Student: How does this starting minibinder sit against its target, a tetracyclin repressor-like C-terminal domain-containing protein from Actinomycetes?

The target is: MTFPEVSTELRQSLERHRFSLRPQPDARPGEEIVGVVLEDGGETFHAGRVDHHLGLWSAFAVVRNTGLFRLDEMGRHESFEDAVLDVLMSFTYVE

The 83-residue starting design is: MNAEEVLKELIKAAKSKGPSVKQAKKLLSLVKKSGEESAQSKVIIFMDYVGVKSPEIKEKVKSLSKEELIKVLEELIEFIKSN

A model of the two together, with the target as the first chain:
Amino acid sequence: MTFPEVSTELRQSLERHRFSLRPQPDARPGEEIVGVVLEDGGETFHAGRVDHHLGLWSAFAVVRNTGLFRLDEMGRHESFEDAVLDVLMSFTYVE
Amino acid sequence: MNAEEVLKELIKAAKSKGPSVKQAKKLLSLVKKSGEESAQSKVIIFMDYVGVKSPEIKEKVKSLSKEELIKVLEELIEFIKSN
């Protein structure tokens, strides 16, 4: 499974902040899911994901809400790159 | 001084990369909802995205208060809307 190309700038930002993109297997037909994964302190965390459905990419990020971490929808985007950027900026795992 | 330098570099990068008003407004919204360290980190991620490579400028972001970051981003948004 593949995902849309990202700009050089986004690719560099992912690498500098130890993020990677991982396509998720077994998505339903007409859906694509790409995980946004953080490597921190030798551990791997899912920082969020972007889901493609009906022509839109929905960005979901792990955020801290009332002392708990939860996966929340941050926005919907026509652009894969915009959705990935939204996840990167929204993620609050270590706040 | 540090806020002006950060803004200058963001404007320079915006002329080259051309981030959208939507992207910059999303960042501002997130910074407003964040604690100070998180706000600084989010701005640094955005700087990488728009192509600001200077470690010195990124270190200067860490010296800015949340209020200073908000003002910088508001001015950046006005620049993008006007250009």

Tutor: Every structure and every effect on binding here comes from a computer prediction of the complex, not from measurement. The binder lies against the target mainly through helices 2 and 3. Its Leu27, Leu30 and Phe46 gather around target Met89, its Ile45 meets target His17 and Leu88, and its Tyr49 rests against target Leu10 and Leu85 while hydrogen bonding to Glu81.

Polar contacts surround this largely hydrophobic patch. Binder Lys17 forms salt bridges with target Glu9 and Glu81, binder Lys26 with target Asp86, and binder Asp48 with target Arg16. Binder Gln23 hydrogen bonds to target Asp82. This design is our first baseline, meaning the best so far, on which each mutant is built and against which it is judged.

Student: What does p.Glu37Lys do in binder helix 3?

Tutor: The predicted effect is neutral. The charge reverses, but neither glutamate nor lysine holds a lasting contact with the target. Elsewhere, binder Lys26 loses touch with target Met89 at no evident cost. The baseline stays.

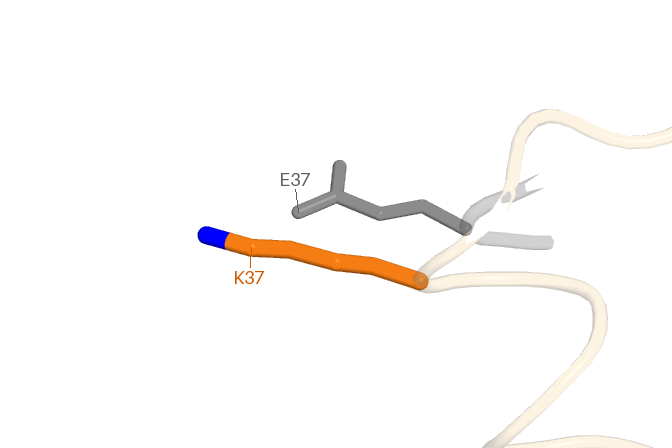
The site of p.Glu37Lys, with the old side chain gray and the new one orange; target residues, blue in close-ups, are too distant to be drawn here. Only one of the repeated predictions is pictured each time, with dashes for its possible hydrogen bonds; a bond that most other predictions lack is treated as absent in the text.

Student: And p.Gly35Tyr, in the loop before helix 3?

Tutor: Its predicted effect is positive, and this mutant becomes the baseline. Neither residue engages the target steadily, so the contacts don't explain the gain. Replacing a flexible glycine might restrain the loop between the interface helices, but that is an inference.

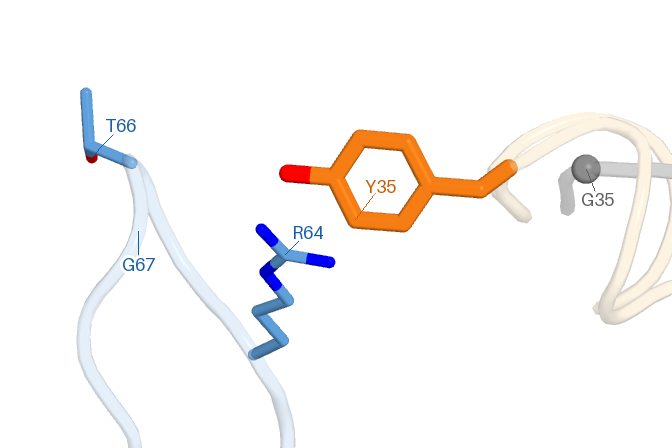
The mutation p.Gly35Tyr near target Arg64, Thr66 and Gly67.

Student: What about p.Lys17His, in the loop before helix 2?

Tutor: The predicted effect is strongly negative. Binder Lys17 lies along target Glu9 and forms a salt bridge with it, whereas the histidine mutant cannot be placed reliably on the target. Histidine is shorter and mostly uncharged, so it probably cannot sustain that pairing. Lysine stays.

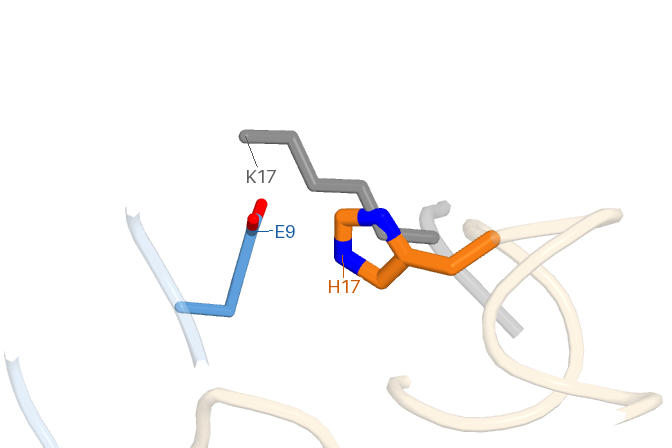
The p.Lys17His mutant overlaid on the earlier pose, beside target Glu9.

Student: How does p.Tyr49His fare in helix 3?

Tutor: It has a large negative predicted effect and is dropped. Binder Tyr49 nestles among target Glu9, Leu10, Glu81 and Leu85 and hydrogen bonds to Glu81. With histidine, the binding arrangement becomes uncertain. The smaller, more polar ring likely cannot both cover the leucines and reach the glutamate.

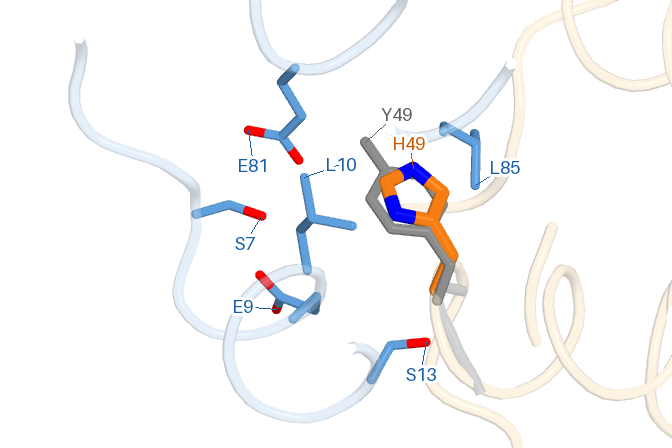
A view of p.Tyr49His among target Glu9, Leu10, Ser13, Glu81 and Leu85.

Student: Suppose the loop takes p.Tyr35Asp?

Tutor: That is negative in the prediction, so Tyr35 remains. Neither side chain has a stable target partner, but nearby binder Ser38 loses its hydrogen bond to target Glu95. Aspartate may shift the loop, or its charge may be unwelcome near that glutamate.

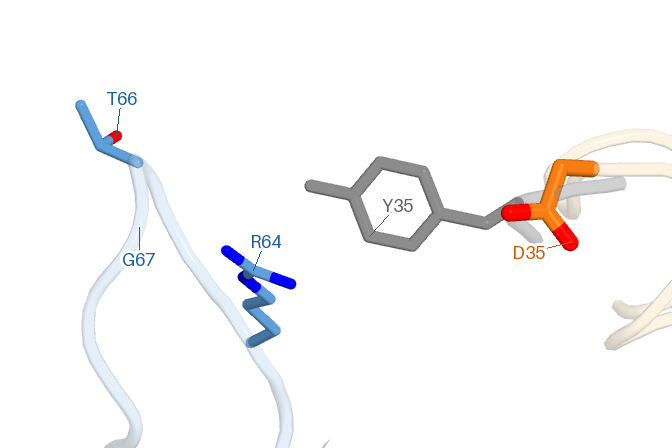
The mutation p.Tyr35Asp with target Arg64, Thr66 and Gly67.

Student: What of p.Tyr35Gly + p.Lys71Glu, in the loop and helix 5?

Tutor: The pair's predicted effect is negative, and neither is kept. Both positions lack steady target contacts before and after, though binder Ile45 comes away from target Leu88. Glycine has already compared unfavorably with tyrosine at 35, so the reversion could account for the result. The part played by binder Glu71 is unknown.

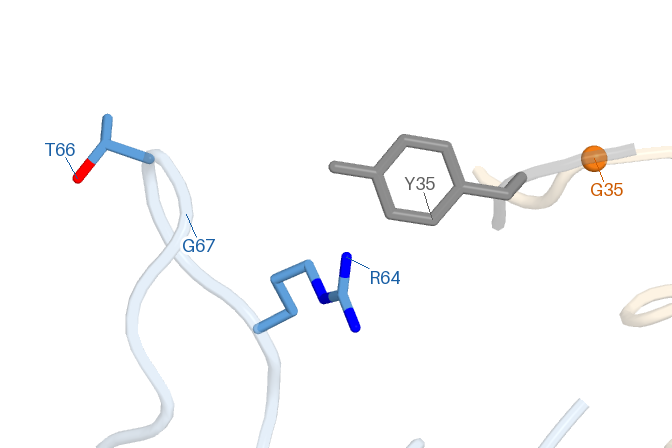
The p.Tyr35Gly site alongside target Arg64, Thr66 and Gly67.

Student: And two loop mutations, p.Tyr35Thr + p.Lys53Arg?

Tutor: Together they have a strongly negative predicted effect. In the baseline, binder Tyr35 has no firm partner and Lys53 only grazes target Gln12, yet the mutant has no dependable placement. Such sparse contacts don't explain the loss, and neither mutation can be blamed alone. The baseline stands.

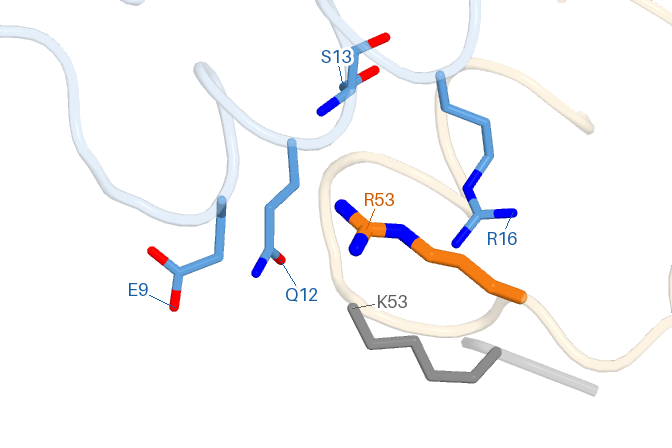
The p.Lys53Arg site overlaid on the earlier pose, near target Glu9, Gln12, Ser13 and Arg16.

Student: What happens with p.Leu30Tyr + p.Ile45Trp, in helices 2 and 3?

Tutor: The predicted effect is sharply negative, and both are discarded. Binder Leu30 lies against target Met89 and Ser90, and binder Ile45 against target His17 and Leu88. With both enlarged, the model finds no convincing fit. Crowding is plausible, although either ring, or the combination, could cause it.

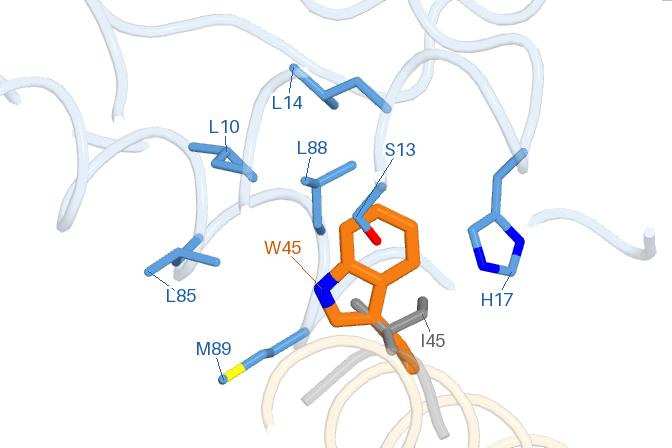
The mutation p.Ile45Trp facing target residues including Leu10, His17, Leu88 and Met89.

Student: How about p.Lys42Tyr in helix 3?

Tutor: A large negative effect is predicted, so lysine stays. Binder Lys42 touches target Met89 and hydrogen bonds to the backbone of Met89 and Ser90. With tyrosine, the binder's position is unresolved. A flexible chain ending in an amino group suits exposed backbone carbonyls, and a rigid ring probably cannot reach them the same way.

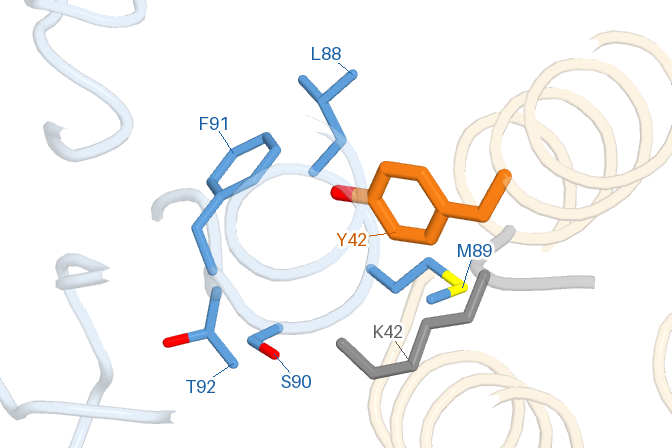
A view of p.Lys42Tyr beside the target stretch from Leu88 to Thr92.

Student: What does p.Lys22Arg + p.Ile45Phe do, in helices 2 and 3?

Tutor: The predicted effect is positive, and both join the baseline. Binder Lys22 only brushes target Arg76 and His77, while Arg22 forms a salt bridge with target Asp82. Binder Phe45 retains isoleucine's contacts with target His17 and Leu88 and also reaches Met89. Elsewhere, binder Tyr49 loses its packing against target Glu81, and binder Lys58 moves away from the similarly charged target Arg16. Better charge pairing and fuller hydrophobic coverage may both help, but their contributions cannot be separated.

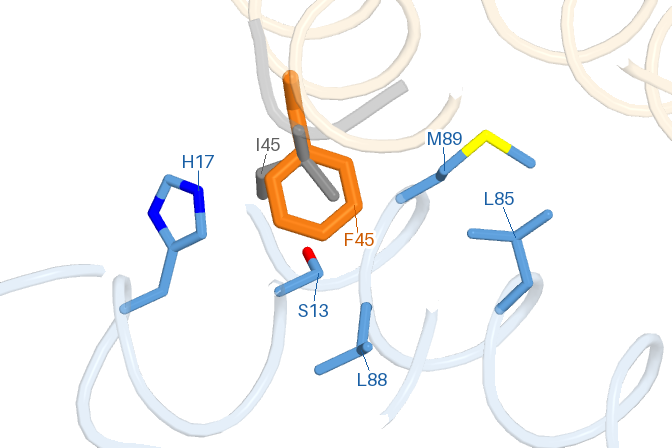
The mutation p.Ile45Phe among target Ser13, His17, Leu85, Leu88 and Met89.

Student: And p.Lys26Arg + p.Phe46Ala, in the same two helices?

Tutor: This pair is strongly negative in the prediction and is not kept. Binder Lys26 forms a salt bridge with target Asp86, touches Met89 and hydrogen bonds to the Met74 backbone, while binder Phe46 just skims target Met89. The mutant yields no trustworthy complex. Arginine may fit lysine's niche poorly despite the shared charge, or alanine may remove support within the binder.

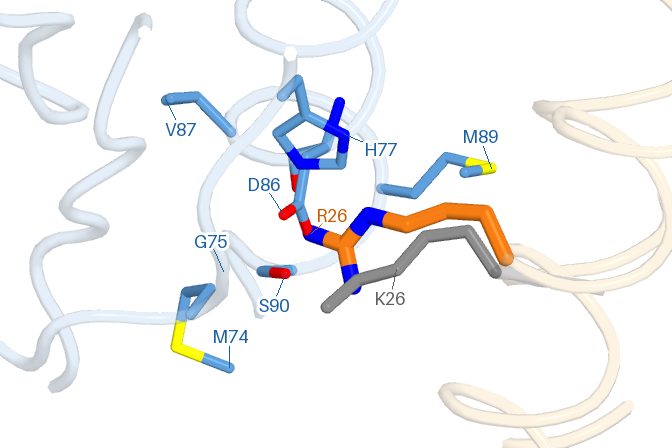
The p.Lys26Arg site overlaid on the earlier pose, with target Met74, His77, Asp86 and Met89.

Student: What about p.Gln23Lys in helix 2?

Tutor: Its predicted effect is negative by a wide margin. Binder Gln23 hydrogen bonds to target Asp82 and leans on Leu85, and with lysine the docking becomes unreliable. A positive charge near aspartate sounds attractive, but the amide's shape may matter more, or lysine may repel neighboring binder Arg22. Glutamine stays.

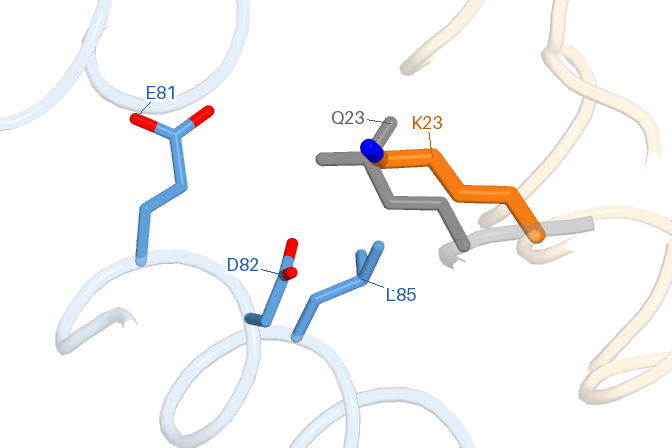
The mutation p.Gln23Lys opposite target Glu81, Asp82 and Leu85.

Student: How does p.Leu30Gly + p.Ser63Gly turn out, in helices 2 and 4?

Tutor: It has a positive predicted effect and becomes the baseline. Binder Leu30 rests on target Met89, which Gly30 hardly reaches, and position 63 has no steady target contact either way. Binder Lys42 gains packing against target Met89 and moves its backbone hydrogen bond from Met89 to Phe91. Binder Phe45 now reaches target Leu10, while binder Lys26 leaves target Met89. Glycine usually destabilizes helices, but less bulk at 30 might let helix 3 settle differently. Neither mutation is tested alone.

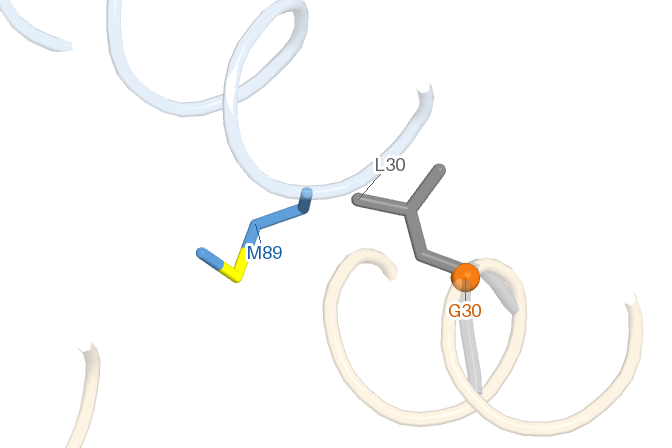
The p.Leu30Gly site by target Met89, with the old binder laid onto the new pose.

Student: What if helix 3 takes p.Lys42Ser?

Tutor: The predicted effect is strongly negative. Both residues touch target Met89, but serine hydrogen bonds to its backbone instead of that of Phe91, and the binder shifts. Binder Phe45 loses target Leu14 and Met89. New contacts from binder Phe46 to target Met89 and binder Asp48 to target Ser13 apparently don't compensate. Since tyrosine also fares badly, this position seems to need lysine's flexible reach or charge, and Lys42 is retained.

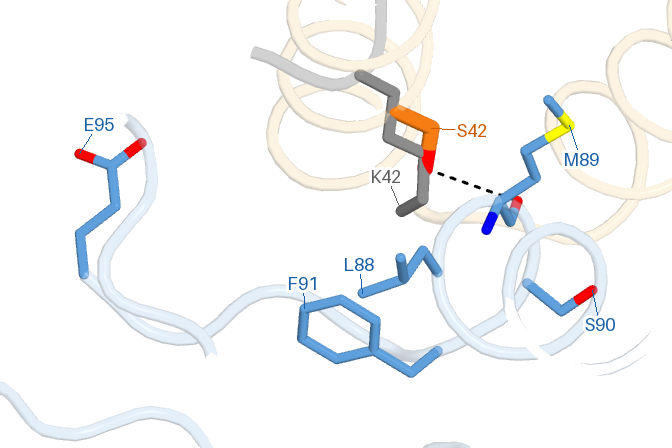
A view of p.Lys42Ser with target Leu88, Met89, Ser90, Phe91 and Glu95.

Student: And p.Leu27Phe in helix 2?

Tutor: The prediction gives a large negative effect, so leucine remains. Either side chain lies against target Met89. However, binder Lys26 loses its hydrogen bond to the target Met74 backbone, even as binder Ser38 and Lys42 gain contact with target Tyr93. The larger ring may nudge helix 2 out of place.

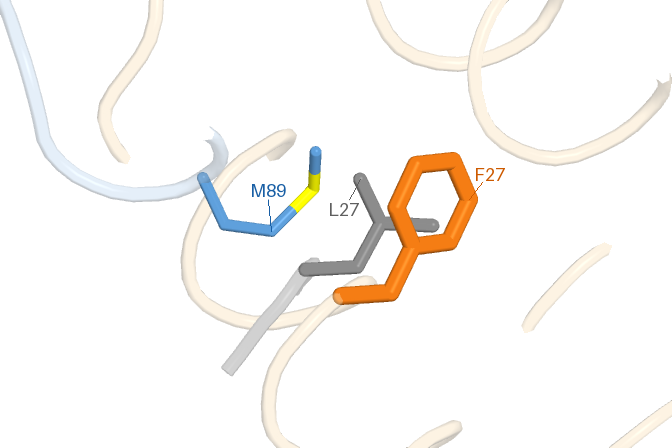
The mutation p.Leu27Phe next to target Met89.

Student: What comes of p.Leu27Glu + p.Asp48His, in helices 2 and 3?

Tutor: Their joint predicted effect is strongly negative, leaving the baseline unchanged. Binder Leu27 covers target Met89, while binder Asp48 pairs with target Arg16 and hydrogen bonds to His17. No reliable binding arrangement emerges for the mutant. Putting a charge against methionine and removing arginine's acidic partner are both plausible causes.

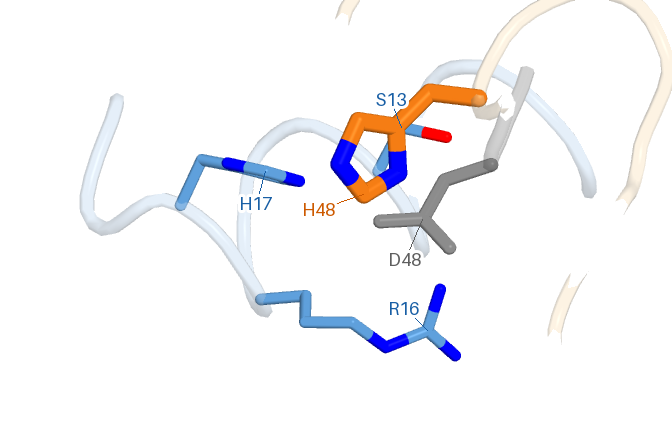
The p.Asp48His site overlaid on the earlier pose, near target Ser13, Arg16 and His17.

Student: How about p.Ser34Asn, in the loop after helix 2?

Tutor: The predicted effect is essentially neutral, and it is not carried forward. Binder Ser34 only grazes target Thr92, whereas asparagine lies against it and hydrogen bonds to the backbone of target Phe91 and Tyr93. Binder Ser38 and Ser41 also meet target Tyr93, and binder Lys26 regains target Met89. Extra contacts therefore need not improve predicted binding.

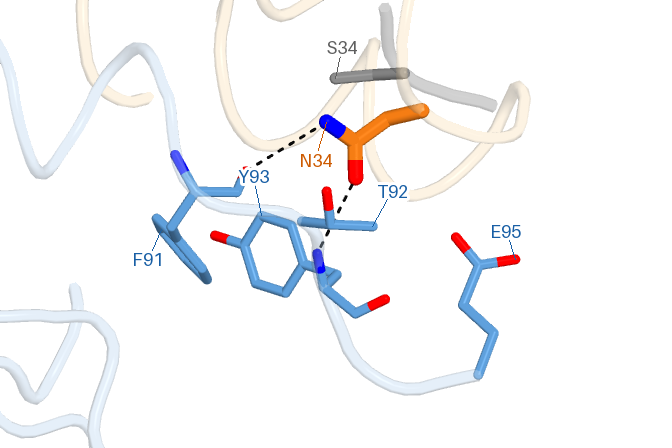
The mutation p.Ser34Asn beside target Phe91, Thr92, Tyr93 and Glu95.

Student: Which design is best overall?

Tutor: The one carrying p.Lys22Arg + p.Leu30Gly + p.Gly35Tyr + p.Ile45Phe + p.Ser63Gly, whose combined predicted effect relative to the start is strongly positive.

Its sequence is: MNAEEVLKELIKAAKSKGPSVRQAKKLLSGVKKSYEESAQSKVIFFMDYVGVKSPEIKEKVKGLSKEELIKVLEELIEFIKSN

Its interface is modelled with confidence, and some contacts differ from those seen when the mutations first appear. Binder Arg22 now hydrogen bonds to target His77 and the Arg76 backbone, and binder Tyr35 rests against target Arg64 and Glu95. Binder Lys58 is again near target Arg16, a possible repulsion.

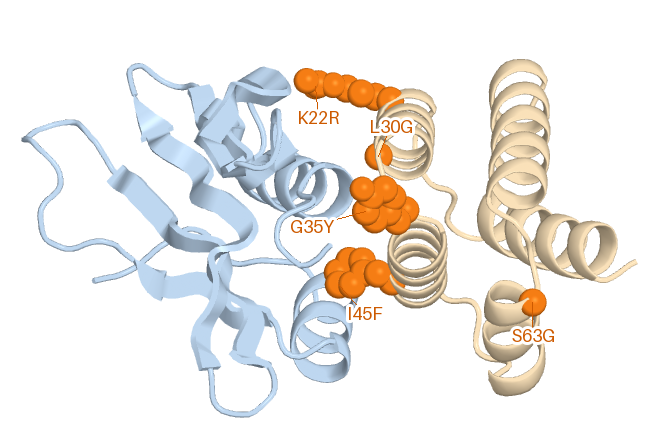
The whole final complex, with the target pale blue, the binder pale orange and side chains that differ from the start as orange spheres.

Student: So what does this target want from a binder?

Tutor: The predictions favor a closely fitted hydrophobic center. Binder Phe45 spreads over the target patch that includes Leu10, Leu14, His17, Phe19, Leu88 and Met89. Binder Leu27 covers target Met89, and binder Tyr49 offers a ring to target Leu10 and Leu85 and a hydroxyl to Glu81.

Around that center, they favor polar side chains of the appropriate reach: binder Lys17 for target Glu9, Gln23 for target Asp82, and Lys42 for the target backbone near Phe91. Tyrosine is the preferred residue among those tried at binder position 35. Binder Lys26 facing target Asp86 and binder Asp48 facing target Arg16 also look worth keeping, though the evidence for them, as for binder Arg22, Gly30 and Phe45, comes from paired mutations.

The predictions disfavor histidine at binder position 17 or 49, lysine at 23, phenylalanine at 27, tyrosine or serine at 42, and bulky rings at 30 and 45 together. They favor covering the hydrophobic patch while preserving the salt bridges and backbone hydrogen bonds around it.